Minibinder variants against an Actinomycetes zinc-finger domain protein

The binder covered a surface made mostly of loops, with exposed tryptophans, several acidic side chains and a few short stretches of strand. This surface belonged to a transcription factor zinc-finger domain-containing protein from Actinomycetes, of which the sequence below may be a single domain. All structures and binding effects described here were computed predictions rather than measurements.

Target sequence: MWLVECPSFWDQGLIRPLVTEHGKVVLMCDSCTAVWRTPSGIDEFDHVEPEAPEWSIGSDTHVRPGTTRWAELADVTSAGWGDLRWRELP

Starting binder: NLLELMRKIRSTMDRVGPLTRRLRDQQGSGWYLWRVYIYPLDTKEPNKHNYIFKFTFTAEGVAREFARLAREDVPDYKVILVRQ

Backbone model:
């Protein structure tokens, strides 16, 4: 499932919900890995790219390779975003 | 010049779009980080601080194809692919 196209000038990815290792839901481009914490912030290009060795996106949140999974409807609903216009992958 | 480099790189990125869409369905439960760095051709010690551009990809196949096309499109630059 995905919300919007990545706003980056360089990218053609989809912004998808991602479950972090602590169960928090964040938003990540499935092509360039830019991360936003909330859906309302995506339009402002205010993002973080996770980088080794910490893979931090701030606020004690980490997006480490191999520790995350793409979210499903239940996950985004639990995060309070179930009413957004989630789209099926093309 | 920098503007021409940007145009060529934008075109290269557009050309991997179909592959990006195709490989999206092959990802399991997670992602890997792949980077392509672009440097002046005469860069002696390329590193994570002295690039002109850094591009990040979740799919190895997209990163490899982007690097391949970039080497064709901007042969006067150094293109380095790494897994993070």
């Amino acid at each position: 499932m995905w919300l919007v196209e990545c706003p980056s000038f360089w990218d053609q990815g989809l912004i998808r919900p991602l479950v972090t290792e602590h169960g928090k839901v964040v938003l990540m481009c499935d092509s360039c890995t830019a991360v936003w914490r909330t859906p309302s912030g995506i339009d402002e290009f205010d993002h973080v790219e996770p980088e080794a060795p910490e893979w931090s996106i701030g606020s004690d949140t980490h997006v480490r390779p191999g520790t995350t999974r793409w979210a499903e409807l239940a996950d985004v609903t639990s995060a309070g975003w179930g009413d957004l216009r989630w789209r099926e992958l093309p | 010049n920098l503007l021409e480099l940007m145009r060529k790189i934008r075109s290269t990125m557009d050309r991997v779009g179909p592959l990006t869409r195709r490989l999206r369905d092959q990802q399991g439960s997670g992602w890997y980080l792949w980077r392509v760095y672009i440097y002046p051709l005469d860069t002696k010690e390329p590193n994570k601080h002295n690039y002109i551009f850094k591009f990040t990809f979740t799919a190895e196949g997209v990163a490899r194809e982007f690097a391949r096309l970039a080497r064709e499109d901007v042969p006067d630059y150094k293109v380095i692919l790494v897994r993070q």

In the starting model, binder Met6, Ile9 and Arg10 on the first helix joined Phe53 and Phe55 on the second strand around target Trp10. Binder Arg24 paired with target Asp30, while binder Arg35 and Lys54 faced the acidic patch of target Glu49 and Glu51. A binder loop placed Trp31 against target Met28 and Val63. Each variant was built on and compared with the template, meaning the best design up to that point. All mutations were in the binder.

1. Arg10Met+Arg35Trp was predicted to bind more weakly than the starting template. Binder Arg10 had hydrogen-bonded to the backbone of target Phe9, and Arg35, on the first strand, had formed a salt bridge with target Glu51. Both mutations removed a positive charge, but the variant could not be placed reliably, so its contacts and each mutation's share of the loss were unknown.

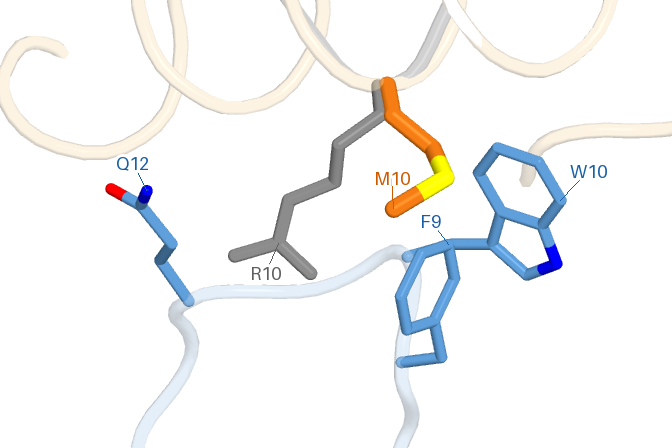
Arg10Met near target Phe9, Trp10 and Gln12, with the variant laid onto the template's pose and the old side chain in gray, the new one in orange and target residues in blue. The close-ups each come from a single predicted structure, whose polar contacts are dashed; the text goes by what most predictions agree on, which may be fewer bonds.

2. Thr56Ser had a positive predicted effect and became the template. On the second strand, threonine had rested against target Cys32 and Thr33, whereas serine only grazed these and target Ser31 and Glu49. Dropping a methyl group while keeping the hydroxyl may have eased a tight fit.

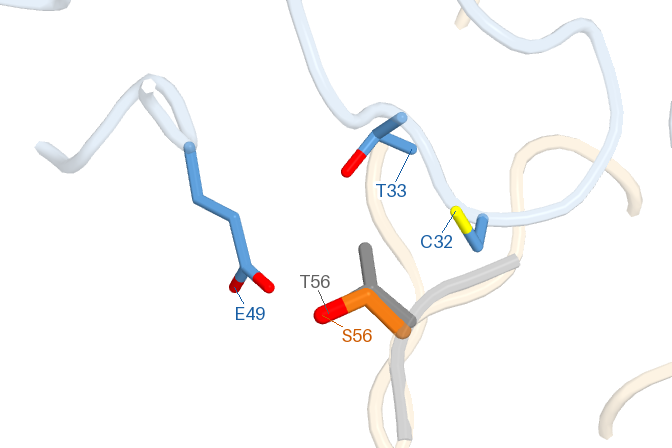
Thr56Ser beside target Cys32, Thr33 and Glu49.

3. For Arg24Trp+Trp31Tyr, the predicted effect was negative. Binder Arg24 had formed a salt bridge from the first helix to target Asp30, and binder Trp31 had nestled among target Met28, Trp55, Val63, Pro65 and their neighbours. No dependable pose emerged. Either the lost charge or the smaller ring in this largely nonpolar pocket could have been responsible.

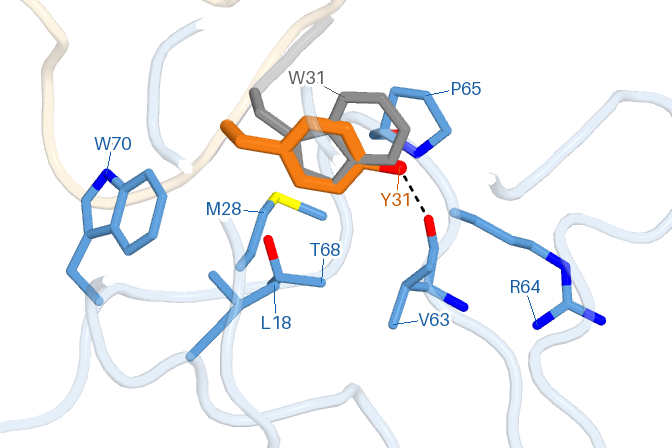
Trp31Tyr among target Met28, Val63, Pro65 and Thr68.

4. Ser29Val left predicted binding about the same and was not kept. The loop serine had only skimmed the target, while valine lay against target Leu18, Arg69 and Trp70. Binder Trp31 lost its contact with target Pro65, however, which may have offset the added packing.

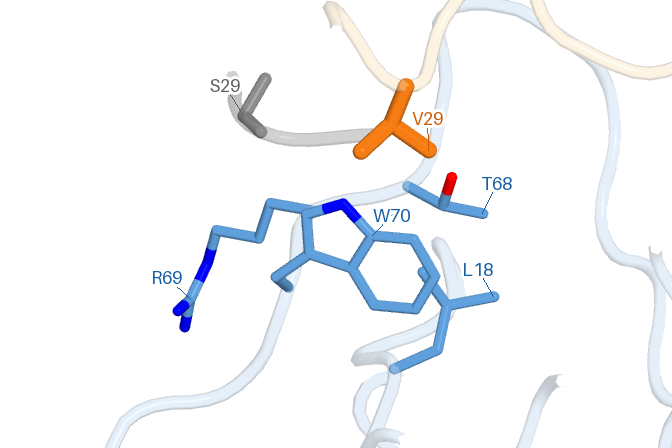
Ser29Val near target Leu18, Arg69 and Trp70, with the old binder laid onto the new pose.

5. Arg21Leu+Phe57Leu was predicted to bind much more weakly. Binder Arg21, on the first helix, had given target Gln12 a hydrogen bond that a leucine side chain cannot make. Binder Phe57, on the second strand, had hardly reached target Ser31 and Thr33, so any role it had may have been in supporting the fold. The variant's pose was too uncertain to distinguish these explanations.

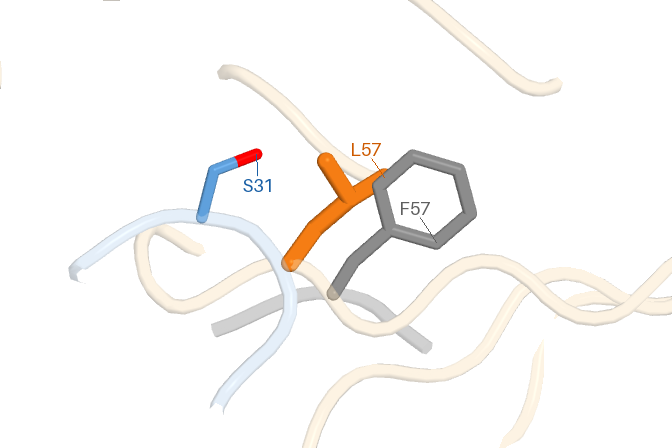
Phe57Leu next to target Ser31.

6. The predicted effect of Met13Leu+Arg24Tyr was negative. On the first helix, Leu13 met target Trp10 more fully than methionine had, although binder Ile9 lost that contact. Binder Tyr24 hydrogen-bonded to target Asp30 and reached target Leu89 and Pro90, and new polar contacts appeared elsewhere. These gains may not have repaid the loss of the arginine's salt bridge to target Asp30.

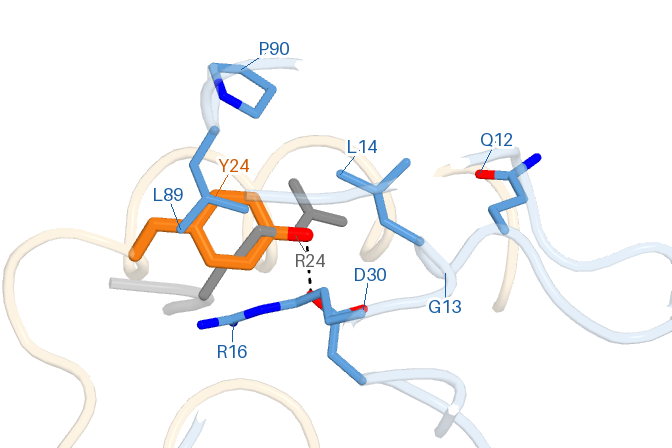
Arg24Tyr with target Leu14, Asp30, Leu89 and Pro90.

7. Arg24Tyr+Gly28Ile had a strongly negative predicted effect. The salt bridge to target Asp30 was again removed, and a binder loop glycine that had just brushed target Trp70 became a bulky, branched residue. Isoleucine might have strained the loop, but there was no trustworthy pose in which to check this.

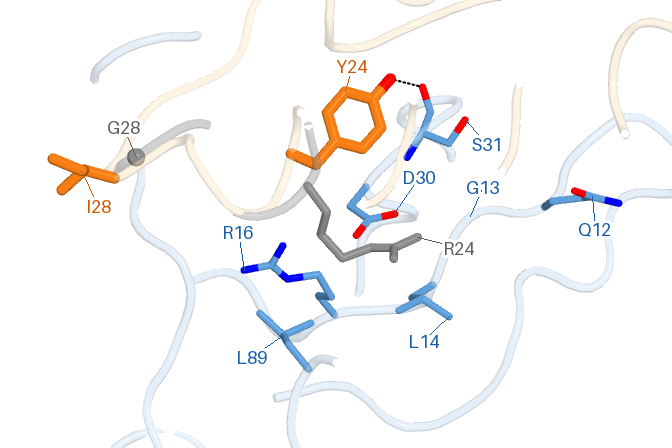
Arg24Tyr+Gly28Ile with target Leu14, Arg16, Asp30 and Ser31.

8. With Arg24Tyr+Phe53Val, the binder was predicted to bind far more weakly. In the template, binder Arg24 had engaged target Leu14 and Asp30, and binder Phe53 had leaned on target Trp10. The variant's placement was unresolved. Losing a charge at one patch and an aromatic ring at another plausibly weakened both.

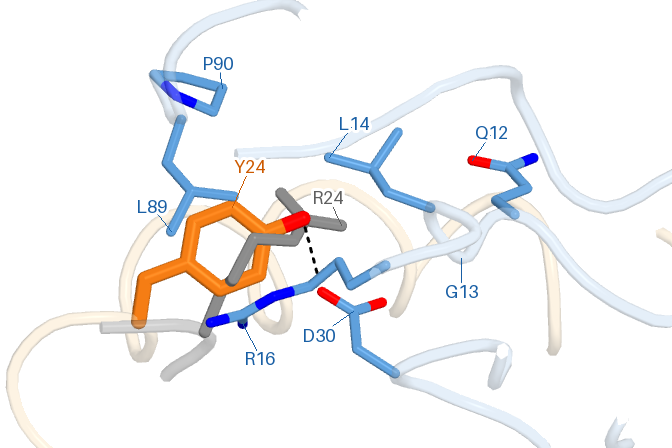
Arg24Tyr near target Gln12, Leu14, Arg16 and Asp30.

9. Lys54Arg was neutral in its predicted effect, and the template kept lysine. From the second strand, either side chain formed salt bridges with target Glu49 and Glu51, suggesting that this acidic patch accepted either form of positive charge.

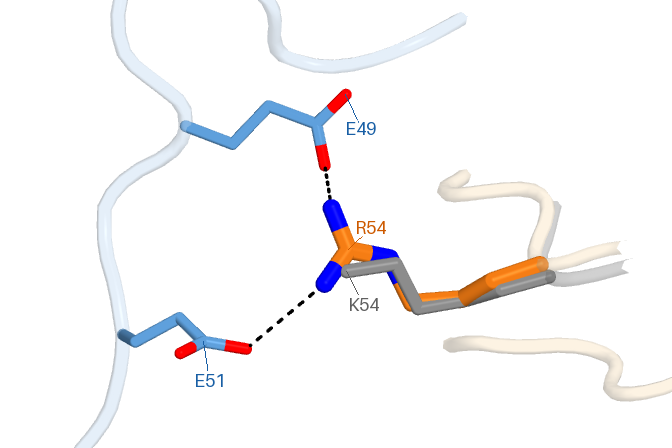
Lys54Arg facing target Glu49 and Glu51.

10. Much weaker binding was predicted for Arg24Tyr+Arg35His. Binder Arg24 had paired with target Asp30, and binder Arg35 with target Glu49 and Glu51. Tyrosine is neutral, and histidine is shorter than arginine and mostly uncharged, so attraction to both acidic sites probably suffered. The new contacts could not be modelled with confidence.

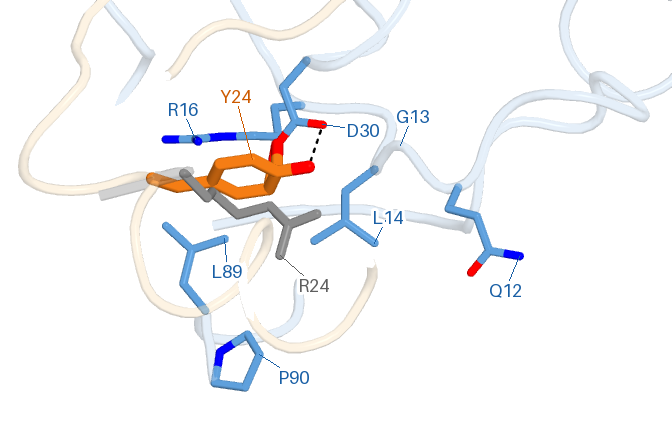
Arg24Tyr alongside target Leu14, Arg16, Asp30 and Leu89.

11. Arg10Lys+Tyr32Gly was predicted to bind more tightly, and both mutations entered the template. Binder Arg10 had touched only target Phe9 in the preceding template, whereas lysine hydrogen-bonded to that residue's backbone and lay against both it and target Trp10. In the binder loop, Gly32 gave up most of the tyrosine's contact with target Pro65, and binder Lys54 lost its salt bridge to target Glu51. A better-fitting lysine or a freer loop could have outweighed these losses, but neither was tested alone.

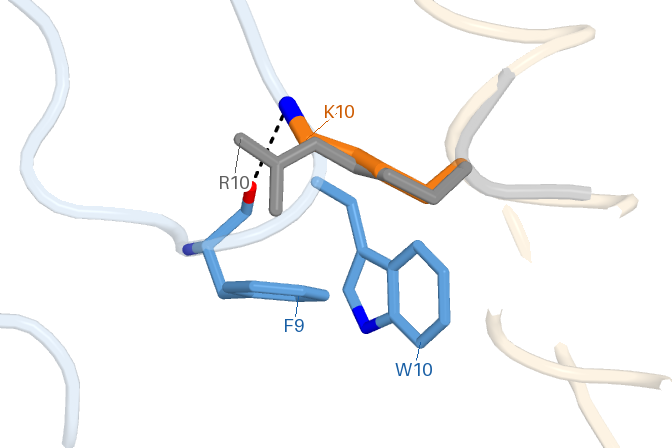
Arg10Lys beside target Phe9 and Trp10.

12. Thr58His made no appreciable difference to predicted binding and was set aside. At this loop position, histidine kept the backbone-to-backbone hydrogen bond with target Ser31 and reached target Trp70, but lost the hydrogen bond to the backbone of target Asp30. Binder Arg35 and Ser56 also let go of target Glu49, so gains and losses may have cancelled.

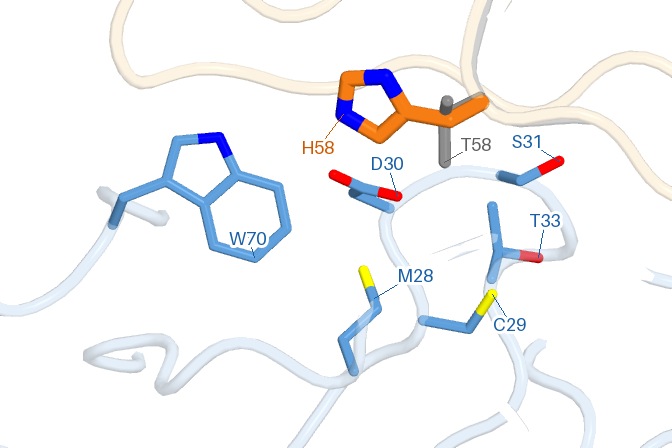
Thr58His among target Asp30, Ser31, Thr33 and Trp70.

13. Met6Lys+Ser29Glu was predicted to bind about as tightly as the template, which stayed unchanged. Binder Lys6 preserved methionine's contact with target Trp10 and added target Phe9, presumably through the hydrocarbon part of its side chain. Binder Ser29 had touched target Arg69, but glutamate found no lasting partner despite its complementary charge.

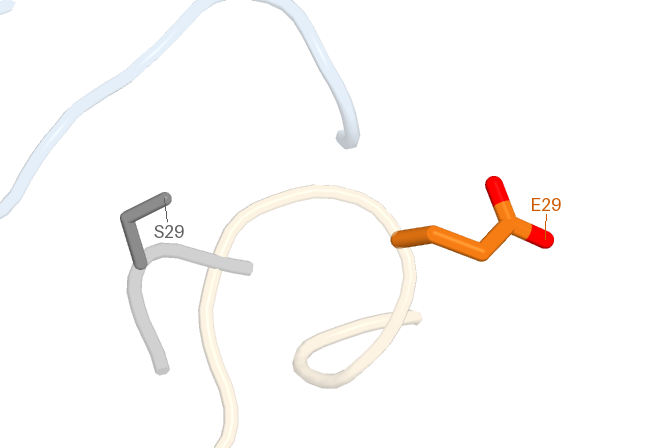
Ser29Glu, with the old binder laid onto the new pose and no target residue close enough to be drawn.

14. For Gln27Val, the predicted effect was neutral, and glutamine was retained. This loop residue had been at the fringe of target Asp30 and Trp70. With valine, its backbone hydrogen-bonded to target Trp70, an added contact that brought no evident benefit.

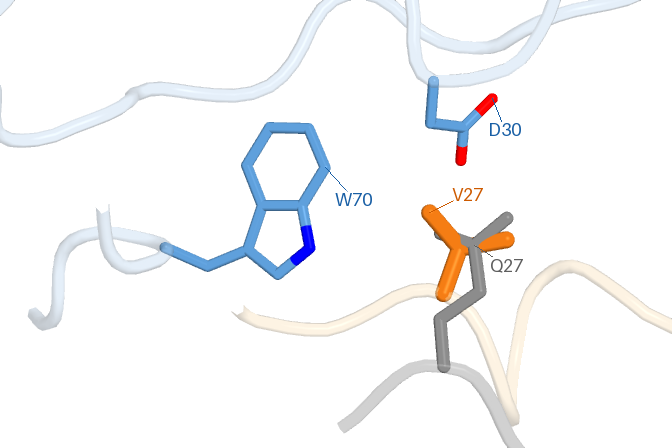
Gln27Val near target Asp30 and Trp70.

15. Ile9Leu+Leu33Ala had a positive predicted effect and was carried forward. On the helix, Leu9 sat against target Trp10 as isoleucine had. In the loop, Ala33 kept contact with target Trp55 but not target Thr33. Nearby binder Trp31 gained packing with target Leu18, Pro50 and Trp55, while binder Arg35 lost target Glu51. The smaller alanine may have let Trp31 settle into its pocket, although a contribution from Leu9 could not be excluded.

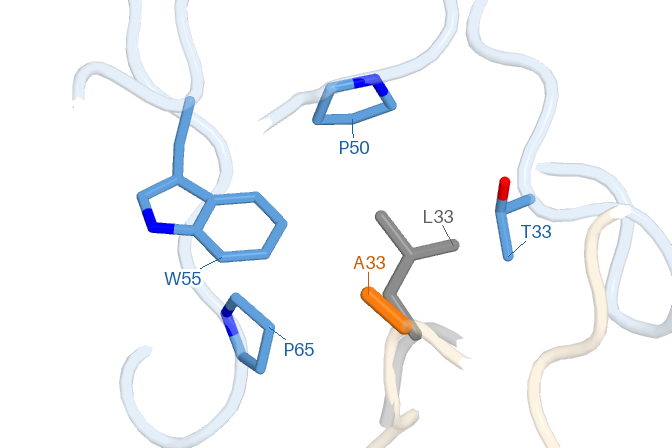
Leu33Ala with target Thr33, Pro50, Trp55 and Pro65.

16. Arg24Phe+Ser56Leu was predicted to bind much more weakly. Binder Phe24 touched target Asp30 and Leu89 but could not form the salt bridge. Binder Leu56 lay against target Cys32 and Glu49, where serine had hydrogen-bonded to the glutamate. Both mutations thus put nonpolar groups beside carboxylates, a likely cost even though binder Arg21 took over the pairing with target Asp30.

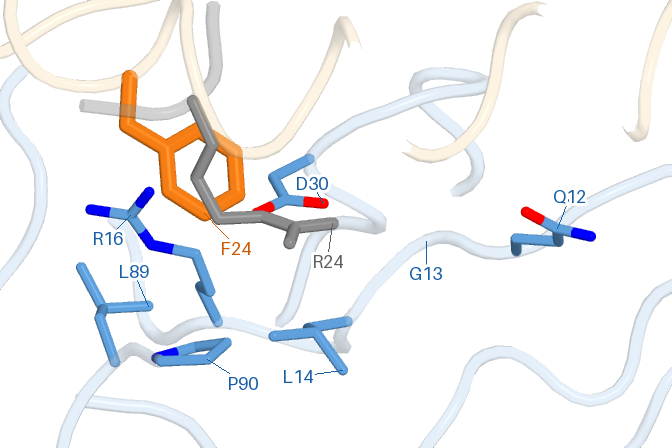
Arg24Phe beside target Leu14, Arg16, Asp30 and Leu89.

17. The predicted effect of Lys10Trp+Arg35Ile was strongly negative. The new binder tryptophan contacted target Phe9 and Trp10, as lysine had. Binder Ile35 made no stable contact, whereas arginine had bridged to target Glu49 and hydrogen-bonded to the backbone of target Pro50. Binder Trp31 also traded its hydrogen bond with target Thr68 for one with the backbone of target Val63. Losing the arginine was a plausible cause, but the bulk at position 10 may also have hurt.

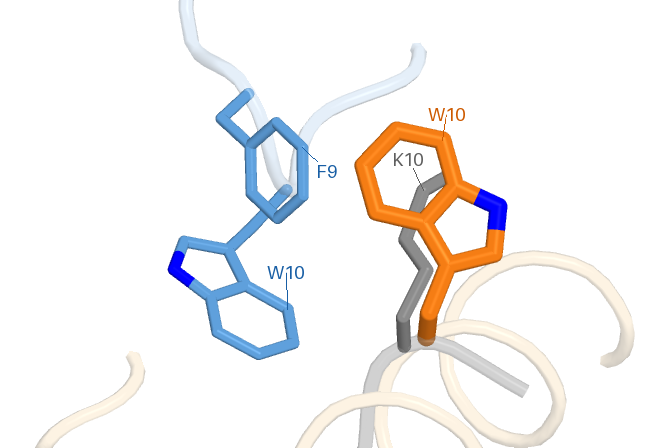
Binder mutation Lys10Trp next to target Phe9 and Trp10.

18. Lys10Phe was predicted to bind more weakly. Phenylalanine still met target Phe9 and Trp10, but binder Met6, Leu9 and Phe53 all lost contact with that tryptophan. The rigid ring appeared to disrupt a cluster that flexible lysine had accommodated, and a new hydrogen bond from the backbone of binder Asp14 to target Gln12 did not compensate.

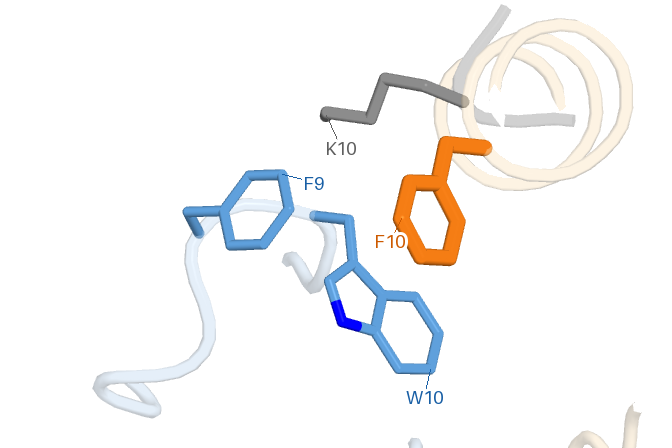
Lys10Phe with target Phe9 and Trp10.

19. Tighter binding was predicted for Asp25Lys+Ser29Asp, which became the template. Binder position 25, on the first helix, only grazed target Pro90 before and after, so its contacts explained little. In the loop, Asp29 rested against target Arg69 and hydrogen-bonded to the backbone of target Trp70, both of which serine had scarcely reached. Binder Gln84 gained contact with target Glu51, while binder Trp31 lost target Leu18 and Pro50. The aspartate offered the more visible explanation, but the two mutations were not separated.

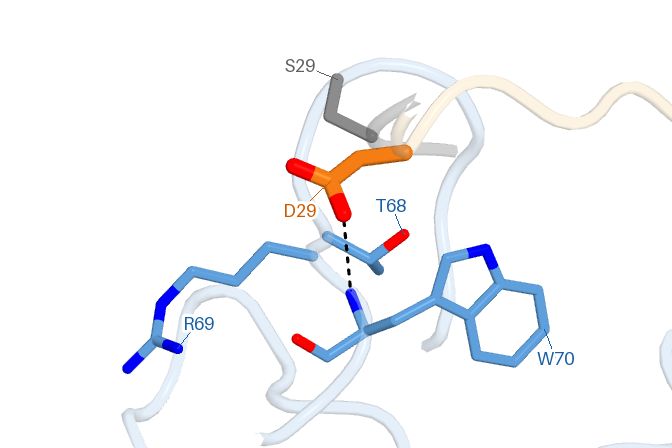
Ser29Asp beside target Thr68, Arg69 and Trp70.

Variant 19 was the best design overall and was predicted to bind far more tightly than the start, with a confidently modelled interface. It carried Ile9Leu+Arg10Lys+Asp25Lys+Ser29Asp+Tyr32Gly+Leu33Ala+Thr56Ser.

Final binder: NLLELMRKLKSTMDRVGPLTRRLRKQQGDGWGAWRVYIYPLDTKEPNKHNYIFKFSFTAEGVAREFARLAREDVPDYKVILVRQ

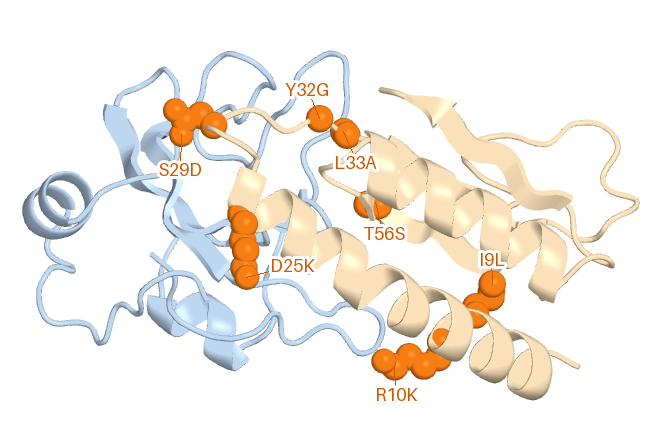
The whole final complex, with the target in pale blue, the binder in pale orange and the side chains that differ from the start as orange spheres.

The predictions favored a binder with two nonpolar anchors. In one, binder Met6, Leu9, Phe53 and Phe55 surrounded target Trp10, together with a flexible lysine at position 10. In the other, binder Trp31 lay among target Met28, Trp55, Val63 and Pro65 and hydrogen-bonded to target Thr68. Small residues at binder positions 32 and 33 and aspartate at 29 accompanied gains, though each arrived with a second mutation.

Around these anchors, the favored designs answered the target's acidic residues with positive charge: binder Arg24 at target Asp30, and binder Arg35 plus lysine or arginine at 54 at the patch of target Glu49 and Glu51. Binder position 56 suited a small hydroxyl side chain, and serine there was the only gain traced to a single mutation. Hydrogen bonds from binder Asp14 and Arg21 to target Gln12, and from binder Thr58 to the backbone of target Asp30 and Ser31, further supported the modelled interface.

The predictions disfavored aromatic rings at binder position 10 and every variant that replaced binder Arg24 or Arg35, although those arginines were never changed alone. Replacing binder Arg21, shrinking Trp31, Phe53 or Phe57, and putting leucine at 56 likewise appeared only in losing pairs. Extra loop contacts did not by themselves improve predicted binding. The favored pattern kept the salt bridges to the acidic sites and left room for both anchoring tryptophans to pack.